Designing an antibody Fv against a Devosia DUF6894 protein

The target is a DUF6894 domain-containing protein from Devosia, possibly just one domain of it. Its site spans beta strands and a neighboring helix, mixing hydrophobic and charged side chains. Nothing here is measured: structures and binding effects alike are computational predictions.

Target sequence: MPTYYFNVRQVNGTTTNETYAAEFADDEAARQEAGVAIAEMGRDTASLVGAMEFEVVVTTMNGHEIARRWARFVADDYR

Starting Fv: VH: EVQLQESGPSLVKPSQTLSLTCSVTGDPITFYEWSWIRKFPGNKLEYMGYISPIGLTGYHPSLKSRISITRDTSKNQYYLQLNSVTTEDTATYYCARSNFEYWGQGTSVTVSS VL: DIVLTQSPATLSVTPGDSVSLSCRASQSVSDYLHWYQQKSHESPRLLIKYASELASGIPSRFSGSGSGTDFTLSINSVETEDFGMYFCQQTNTRPYTFGGGTKLEIK

A model of the two together, with the target as the first chain:
């Protein structure tokens, strides 16, 4: 199974950035995983105050970007 | 505030599977990377592996044939399975957020007949 | 794997002494080196992150220095609560690894 690299960037006051390697059957399986990941992260922002951004970039072993998934959530409370 | 607590059996027989749960409160587990670490008798710490914010895992090479880390985001829990245990797996097991500011209290596991 | 070698293995001191603990990496870890204290029956407690940054709530008598392969944890005027195990950890390269520890004990 080919290896893919998932760069996960999260911004919620500070920026975190980490790359994870995983094996998938093909490009479409890897793209689907990135989509599921963004959806799960977004669901969990229900208690958010302020702003949060998630981004997942998927690259092949050759460095080709095959998917980018991202979302931004903002909760502003007013008097 | 983030809190982690390990749970599972304290005694496991050789050749069986060790299964532990880390229950997390305070933050969604999808926001961070989470780790399992163990401490052997003699005060040696071993990083066992992680589960990423996106559910991808990575394992210490010496364990990769028999370790599995999974999660249930709806319960805000992540899990350790260690197959085919021997007495050399006797240790205190910790879950931790991967920035290592937050640790569970640890759970002592003995592998013995 | 990056091997972290801590020395000495045991350090016996009297409260009030100042001490330094060494951690040496088998290859460069840049400044991705962290220090932990662990007392009996407790979880590890983060003391120093990124070689020299004091973790939240940690007394200023603790300090860290170094980069690359050679790192030092210093405790200025050891207090009775400081006795226990001290570990370094690198997070530059996966798998993350810990040093073998230094035991700080009362003389």
């Amino acid at each position: 199974m080919p290896t893919y690299y998932f760069n996960v960037r999260q911004v919620n006051g500070t920026t975190t950035n980490e790359t994870y390697a995983a094996e998938f059957a093909d490009d479409e399986a890897a793209r689907q995983e990135a989509g599921v990941a963004i959806a799960e992260m977004g669901r969990d922002t229900a208690s958010l105050v302020g702003a949060m951004e998630f981004e997942v970039v998927v690259t092949t072993m050759n460095g080709h970007e095959i998917a980018r998934r991202w979302a931004r959530f903002v909760a502003d409370d007013y008097r | 505030e983030v809190q982690l607590q390990e749970s599972g059996p304290s005694l496991v027989k050789p050749s069986q599977t060790l299964s532990l749960t880390c229950s997390v409160t305070g933050d969604p587990i999808t926001f961070y990377e989470w780790s399992w670490i163990r401490k052997f008798p003699g005060n040696k710490l071993e990083y066992m592996g992680y589960i990423s914010p996106i559910g991808l895992t990575g394992y210490h090479p010496s364990l990769k044939s028999r370790i599995s880390i999974t999660r249930d985001t709806s319960k805000n829990q992540y899990y350790l399975q260690l197959n085919s245990v021997t007495t050399e797996d006797t240790a205190t097991y910790y879950c931790a957020r991967s920035n290592f500011e937050y640790w569970g209290q640890g759970t002592s596991v003995t592998v013995s007949s | 794997d990056i091997v972290l070698t801590q020395s000495p293995a045991t350090l016996s001191v009297t409260p009030g002494d100042s001490v330094s603990l060494s951690c040496r990496a088998s290859q460069s870890v840049s400044d991705y080196l962290h220090w932990y204290q662990q007392k009996s029956h407790e979880s590890p407690r983060l003391l120093i992150k990124y070689a020299s940054e004091l973790a939240s709530g940690i007394p200023s008598r603790f300090s860290g220095s170094g980069s690359g392969t050679d790192f030092t944890l210093s405790i200025n005027s050891v207090e009775t609560e400081d006795f226990g195990m001290y570990f370094c950890q690198q997070t530059n390269t996966r798998p993350y690894t810990f040093g073998g520890g230094t035991k700080l004990e009362i003389k």

Numbering is sequential along each chain rather than following an antibody scheme. Binder residues are marked VH or VL, and unmarked residues belong to the target.

In the starting design, the first running best, VH CDR-H1 lies against the helix around Met41 and Asp44 and reaches Gln10 and Phe54 on the strands. CDR-H2 covers Phe6, Val8 and Tyr20, while VL Arg94 forms a salt bridge with Glu18.

Does VH p.Thr30Ser + p.Glu33Val + p.Pro53Val + p.Leu56Ile bind less well than the running best? Prediction: yes, far less well. Its placement on the target is uncertain, so new contacts cannot be read. The original VH Glu33 hydrogen-bonds to Tyr20, which valine's side chain cannot do, and VH Pro53 and Leu56 touch the same ring. Disturbing that cluster may be the cost.

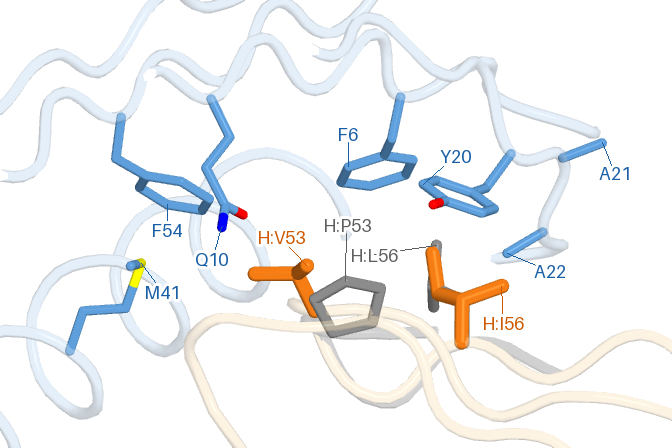
VH p.Leu56Ile + p.Pro53Val near Phe6, Gln10 and Tyr20, with old side chains gray, new ones orange and target residues blue. Throughout, dashed lines are the polar contacts of just the one model drawn; the text counts only contacts that most of the models share.

Is VH p.Ser98Lys + p.Asn99Pro with VL p.Asp31Asn + p.Ser52Thr an improvement or a regression? Prediction: an improvement, and all four mutations carry forward. None of the old residues holds a steady target contact, and of the new ones only VH Lys98 does, through a salt bridge with Glu18. VH Glu33 now sits near Glu18 too, so the lysine may offset their repulsion. It is the likeliest contributor, though its effect is not isolated.

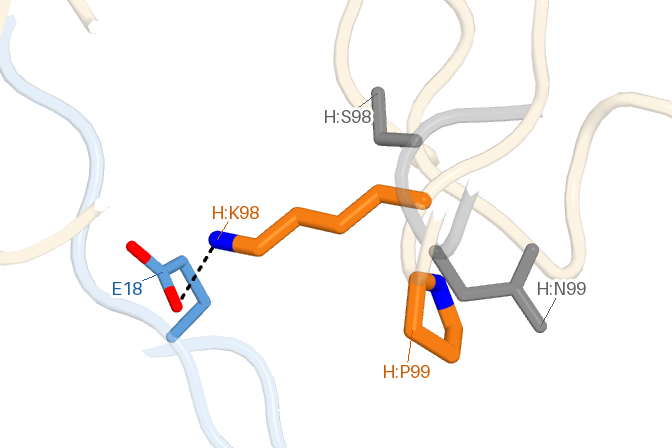
VH p.Ser98Lys + p.Asn99Pro with target Glu18.

Would swapping the running best for VH p.Thr30Tyr + p.Ile54Trp improve our hit? Prediction: no, a large setback, with no reliable binding arrangement. VH Thr30 hydrogen-bonds to Asp44, and VH Ile54 nestles among Phe6, Val8 and Ala37. Big, rigid rings may not fit where these compact side chains sit.

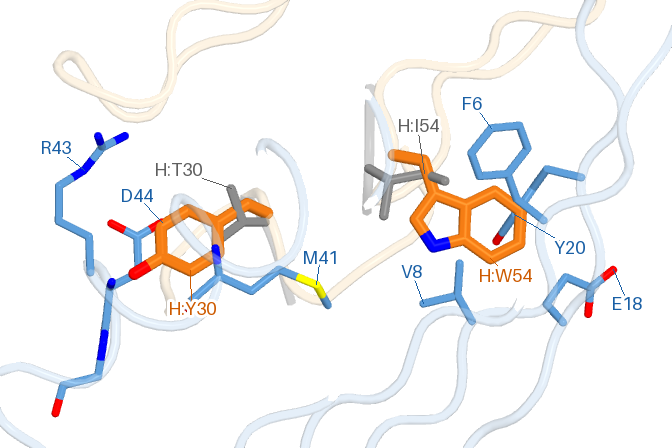
VH p.Ile54Trp + p.Thr30Tyr, laid onto the earlier design's pose, near target Phe6, Val8 and Asp44.

Should we worry that VH p.Ile54Met with VL p.Tyr32Asn might wreck binding? Prediction: no, it should enhance it, and both mutations join the running best. VH Met54 keeps isoleucine's partners and also reaches target Glu33 and Val56, suggesting that a long, flexible side chain fills the space between strands and helix better. VH Pro53 gains Val8 and Gln10, and VH Thr30 gains a backbone hydrogen bond with Gln10, while VH Leu56 leaves Tyr20. VL position 32 has no steady contact either way, so its share is unknown.

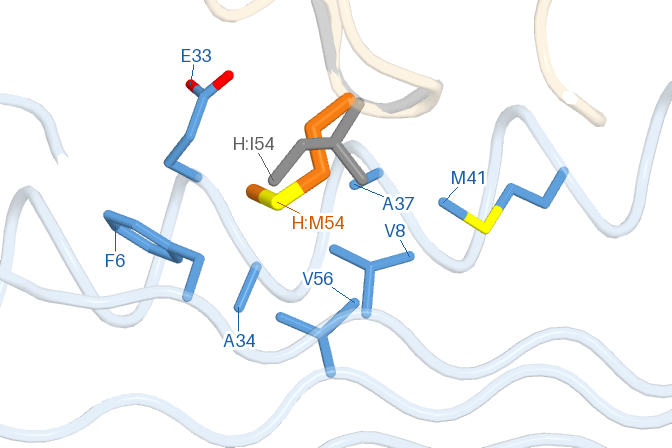
VH p.Ile54Met among target Phe6, Val8, Glu33, Ala37 and Val56.

In deciding what to keep, should we expect VH p.Phe31Tyr + p.Pro53Leu + p.Met54Val + p.Leu56Met to bind worse than the running best? Prediction: yes, much worse. VH Tyr31 retains Met52 and Phe54 but loses Asp44, Thr45 and Leu48, and the short VH Val54 reaches only Val8 and Ala37. VH Leu53 trades Gln10 and Tyr20 for Met41, and the VH Thr30 bond to Gln10 disappears. VH Met56 adds Tyr20 and Phe24, apparently too little to compensate.

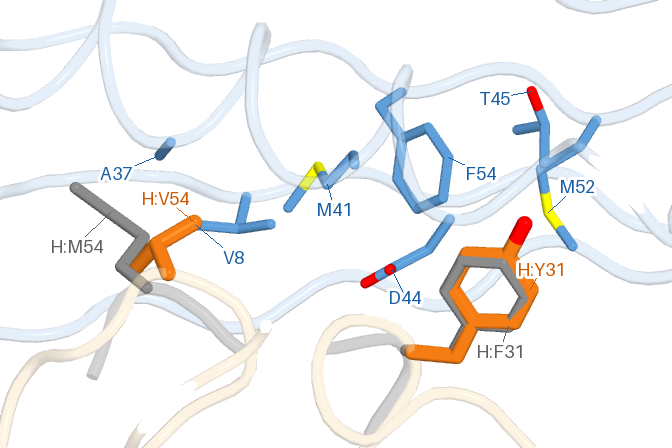
VH p.Phe31Tyr + p.Met54Val near target Val8, Ala37, Met52 and Phe54.

Does VH p.Thr30Ala + p.Pro53Leu bind less well than the running best? Prediction: yes, by a wide margin. VH Ala30 touches Asp44 but has no hydroxyl to bond with it, and loses Gln10 and Met41. VH Leu53 keeps proline's partners and adds Phe54, yet the salt bridge from VH Arg71 to Glu40 goes, as do the contacts of VH Pro28 with Asp44 and VH Met54 with target Glu33. The grip on the helix seems to loosen.

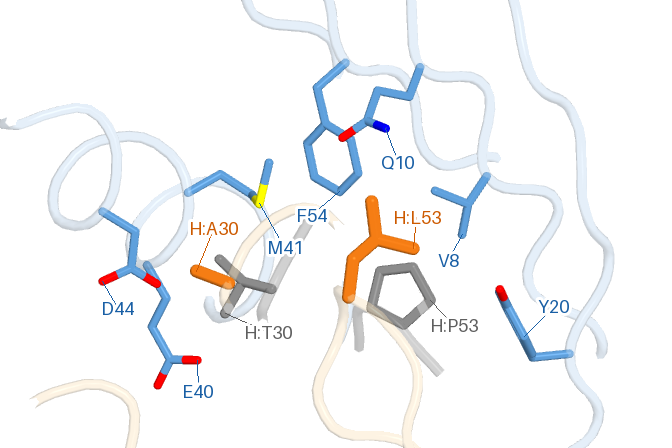
VH p.Pro53Leu + p.Thr30Ala near target Gln10, Tyr20, Asp44 and Phe54.

For binding, is VH p.Pro28His + p.Phe31Ile + p.Pro53Met + p.Met54Leu an improvement or a regression? Prediction: a large regression, and the complex cannot be modelled with confidence. The design gives up rigid prolines beside Asp44 and Tyr20, the ring against target Met52 and Phe54, and methionine's reach to Val56. Three replacements are hydrophobic, which suggests that shape matters as well as greasiness.

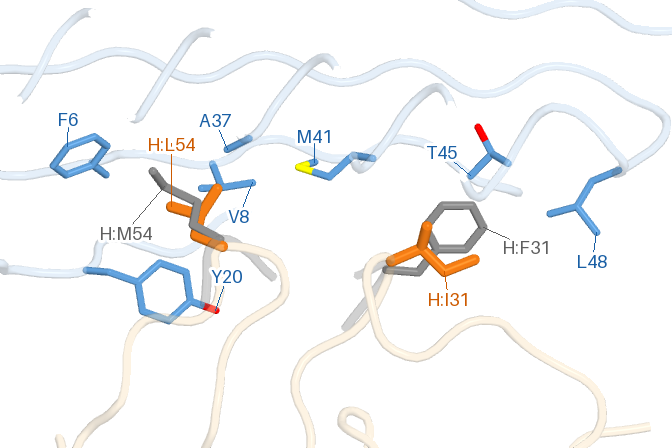
VH p.Met54Leu + p.Phe31Ile near target Phe6, Val8, Met41 and Leu48.

Would moving to VH p.Met54Phe with VL p.Arg94Tyr improve our hit? Prediction: no, a major setback, with the binder's position left in doubt. Phenylalanine may be too broad for methionine's space by Phe6 and Ala37, and tyrosine lacks the charge that pairs VL Arg94 with Glu18. Either could be responsible.

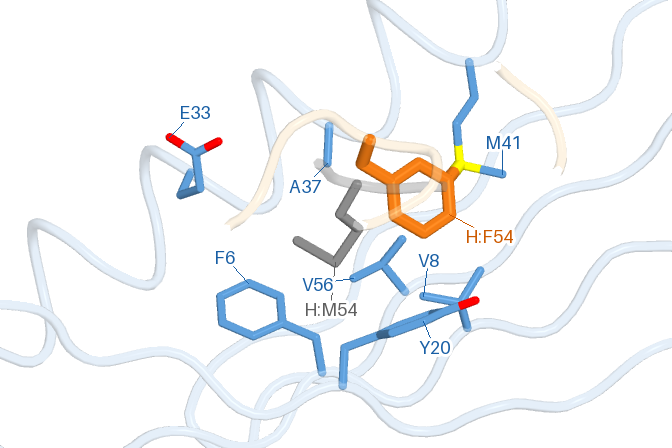
VH p.Met54Phe near target Phe6, Val8, Ala37 and Val56.

Is there reason to fear that VH p.Thr30Ser + p.Pro53Leu + p.Met54Ile + p.Lys98Asn will hurt binding? Prediction: yes, it worsens greatly. VH Ser30 preserves the hydrogen bond to Asp44 but loses Gln10 and Met41. VH Leu53 exchanges Gln10 for Met41, VH Ile54 falls short of target Glu33 and Val56, and neutral VH Asn98 gives up the Glu18 salt bridge. These losses plausibly add up.

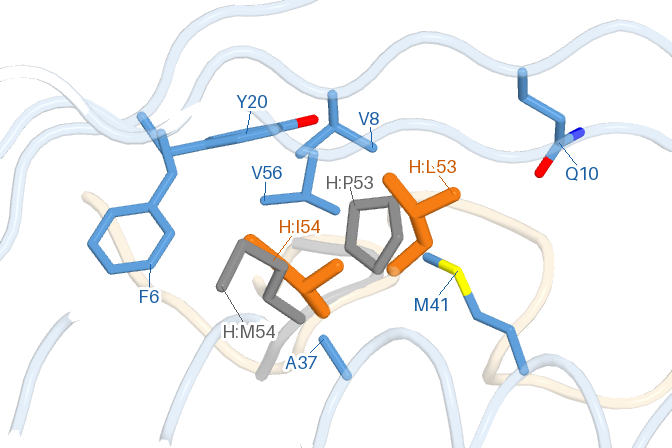
VH p.Met54Ile + p.Pro53Leu near target Val8, Tyr20, Met41 and Val56.

Before choosing, should we expect VH p.Phe31Thr + p.Leu56Gly to bind worse than the running best? Prediction: yes, far worse, and no trustworthy arrangement emerges. Threonine is too small to cover what VH Phe31 covers around target Met52 and Phe54, and glycine offers no side chain to Phe6 and Ala22. Both flanks of the hydrophobic patch probably lose packing.

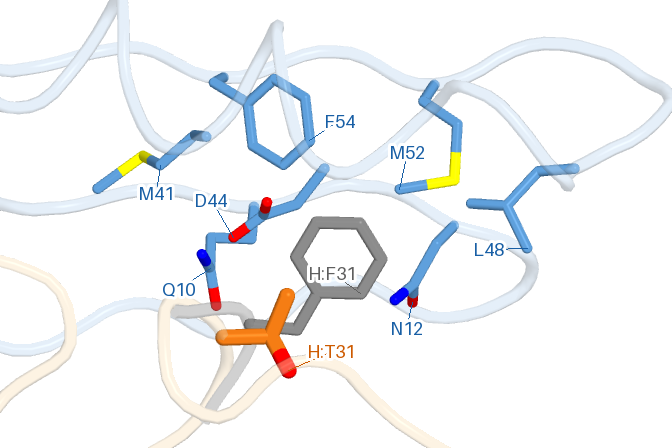
VH p.Phe31Thr, laid onto the earlier design's pose, near target Leu48, Met52 and Phe54.

Does VH p.Pro53Leu with VL p.Asn31Asp bind less well than the running best? Prediction: yes, much less well. VH Leu53 keeps Val8 but swaps Gln10 and Tyr20 for Met41, while VH Thr30 loses both Met41 and its bond to Gln10. VL position 31 has no steady contact before or after, so suspicion falls mainly on the leucine. Proline's compact ring may hold the loop in a shape that leaves its neighbors room.

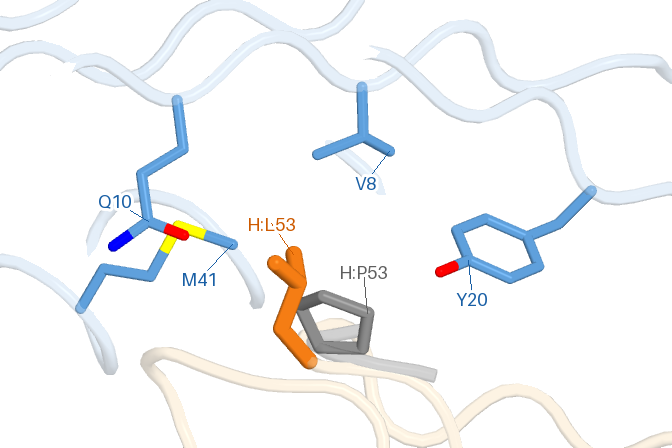
VH p.Pro53Leu near target Val8, Gln10, Tyr20 and Met41.

Is VH p.Tyr50Thr with VL p.Tyr96Leu a step forward or back? Prediction: a long step back, with no dependable model of the complex. VH Tyr50 rests against Tyr20, a contact threonine may be too short to keep. VL Tyr96 only grazes Glu18, but it could also support the surrounding loops.

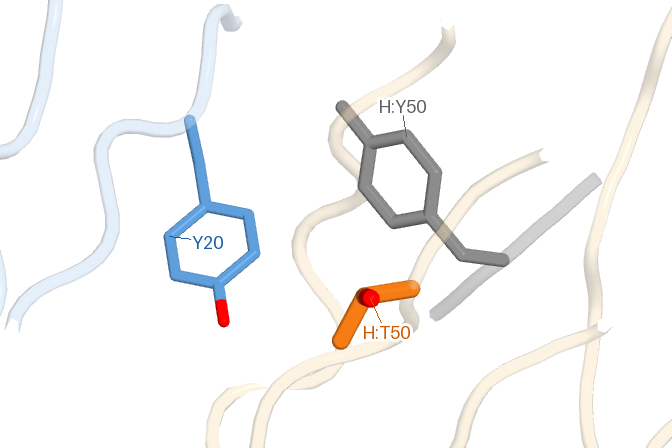
VH p.Tyr50Thr beside target Tyr20.

Would adopting VH p.Thr30Ser + p.Ser52Gln + p.Pro53Glu with VL p.Arg94Leu improve our hit? Prediction: no, a severe setback, and its docking is unresolved. Glutamine adds bulk where VH Ser52 meets Tyr20, and glutamate brings charge to the largely nonpolar surroundings of VH Pro53. The design also removes the VL Arg94 charge facing Glu18 and the methyl of VH Thr30 near Met41. Any of these may contribute.

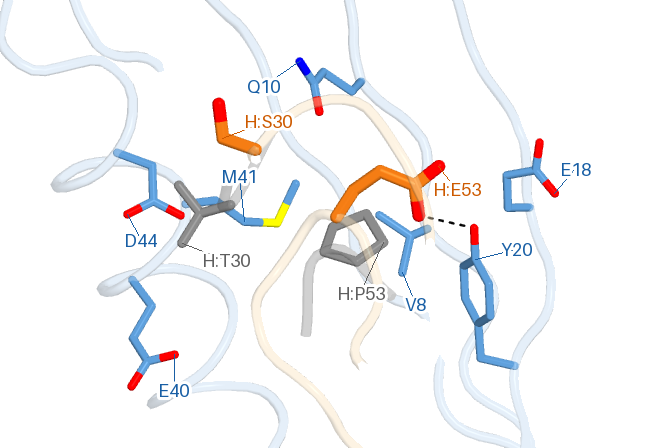
VH p.Pro53Glu + p.Thr30Ser near target Val8, Tyr20, Met41 and Asp44.

Should we be concerned about VH p.Thr30Arg + p.Leu56Arg? Prediction: yes, binding worsens sharply, and the binder finds no convincing position. Arginine might seem suited to Glu40 and Asp44, but it is far longer than VH Thr30, which already bonds to Asp44. At VH position 56, it puts charge where leucine meets nonpolar Phe6 and Ala22. Nearby acidic residues apparently do not make up for such mismatches.

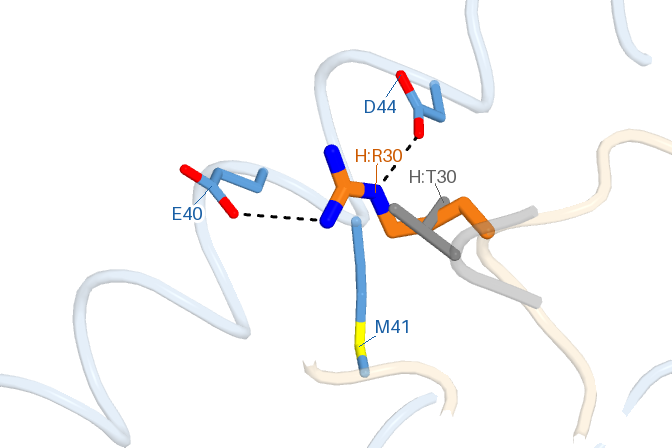
VH p.Thr30Arg near target Glu40, Met41 and Asp44.

Weighing what to keep, should VH p.Ile29Leu with VL p.Ala55Val bind worse than the running best? Prediction: no, it should bind better, and both mutations carry forward. Neither position steadily touches the target before or after. Neighboring VH Thr30 gains contact with Glu40, hinting at a small shift in CDR-H1, but the contacts do not really explain the gain.

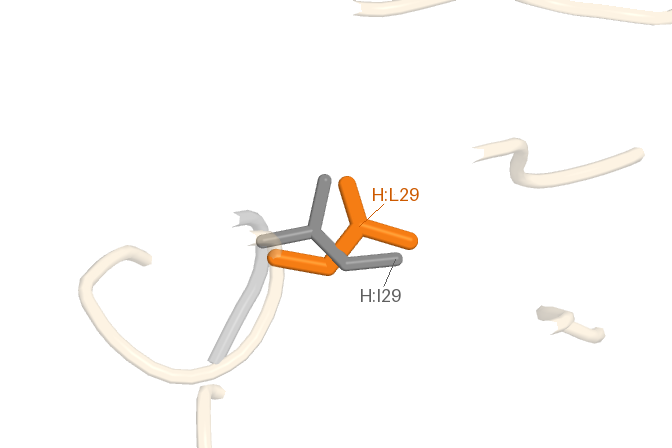
VH p.Ile29Leu, with no target residue close enough to be drawn.

Does VH p.Pro53Leu + p.Met54Ile bind less well than the running best? Prediction: yes, less well. VH Leu53 keeps Tyr20 and adds Val8 and Met41 but leaves Gln10, while VH Ile54 loses target Glu33 and Val56. The backbone bond with Gln10 passes from VH Thr30 to VH Phe31, and VH Leu56 regains Tyr20. The interface rearranges, seemingly without making up for the lost proline and methionine.

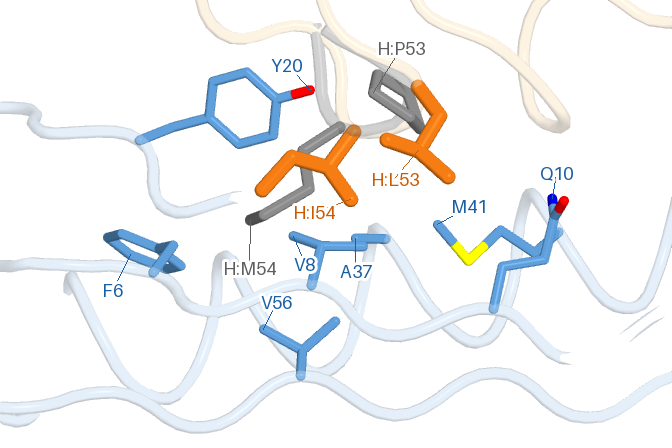
VH p.Met54Ile + p.Pro53Leu near target Phe6, Gln10, Tyr20 and Val56.

Is VH p.Pro28Glu + p.Tyr50Arg + p.Leu56Phe with VL p.Arg94Ala an improvement or a regression? Prediction: a large regression, with no credible placement on the target. VH Glu28 would bring like charge toward Asp44, and VL Ala94 cannot pair with Glu18. VH Arg50 replaces the ring against Tyr20, and VH Phe56 may crowd Phe6 and Ala22. Their effects cannot be separated.

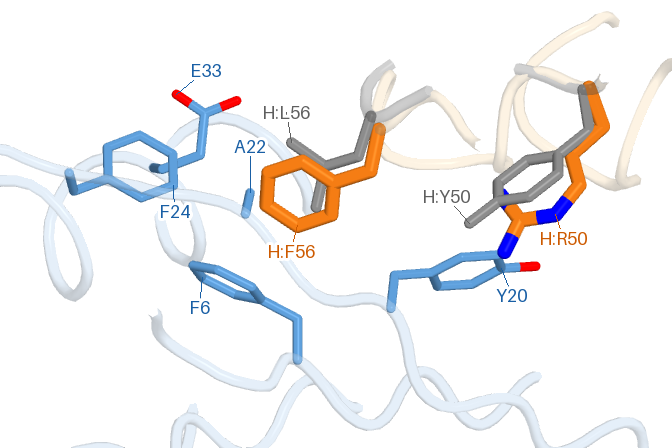
VH p.Leu56Phe + p.Tyr50Arg, laid onto the earlier design's pose, near target Phe6, Tyr20 and Ala22.

The overall best design carries VH p.Ile29Leu + p.Ile54Met + p.Ser98Lys + p.Asn99Pro and VL p.Asp31Asn + p.Tyr32Asn + p.Ser52Thr + p.Ala55Val. It is predicted to bind far better than the start, with a confidently modelled interface.

Its sequence: VH: EVQLQESGPSLVKPSQTLSLTCSVTGDPLTFYEWSWIRKFPGNKLEYMGYISPMGLTGYHPSLKSRISITRDTSKNQYYLQLNSVTTEDTATYYCARKPFEYWGQGTSVTVSS VL: DIVLTQSPATLSVTPGDSVSLSCRASQSVSNNLHWYQQKSHESPRLLIKYATELVSGIPSRFSGSGSGTDFTLSINSVETEDFGMYFCQQTNTRPYTFGGGTKLEIK

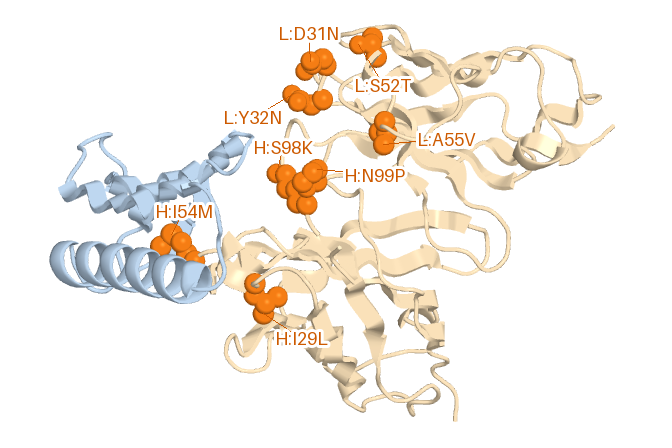
The whole final complex, target pale blue and binder pale orange, with side chains that differ from the start as orange spheres.

What does this target want? Since mutations come in groups, each preference is an inference. The predictions favor a closely fitted hydrophobic center: flexible methionine at VH 54 between Phe6, Val8, Ala37 and Val56, proline at VH 53, leucine at VH 56 over Phe6 and Ala22, and phenylalanine at VH 31 against target Met52 and Phe54. Around Tyr20, they favor retaining VH Tyr50, small VH Ser52 and hydrogen-bonding VH Glu33.

At the rim, they favor VH Pro28 and Thr30 beside Asp44, and positive partners for acidic residues: VH Lys98 and VL Arg94 for Glu18, and VH Arg71 for Glu40. They disfavor replacing VH Pro53 or Thr30, putting aromatic or branched side chains in place of VH Met54, removing the charges facing Glu18, and stripping or charging the side chains that cover the hydrophobic patch.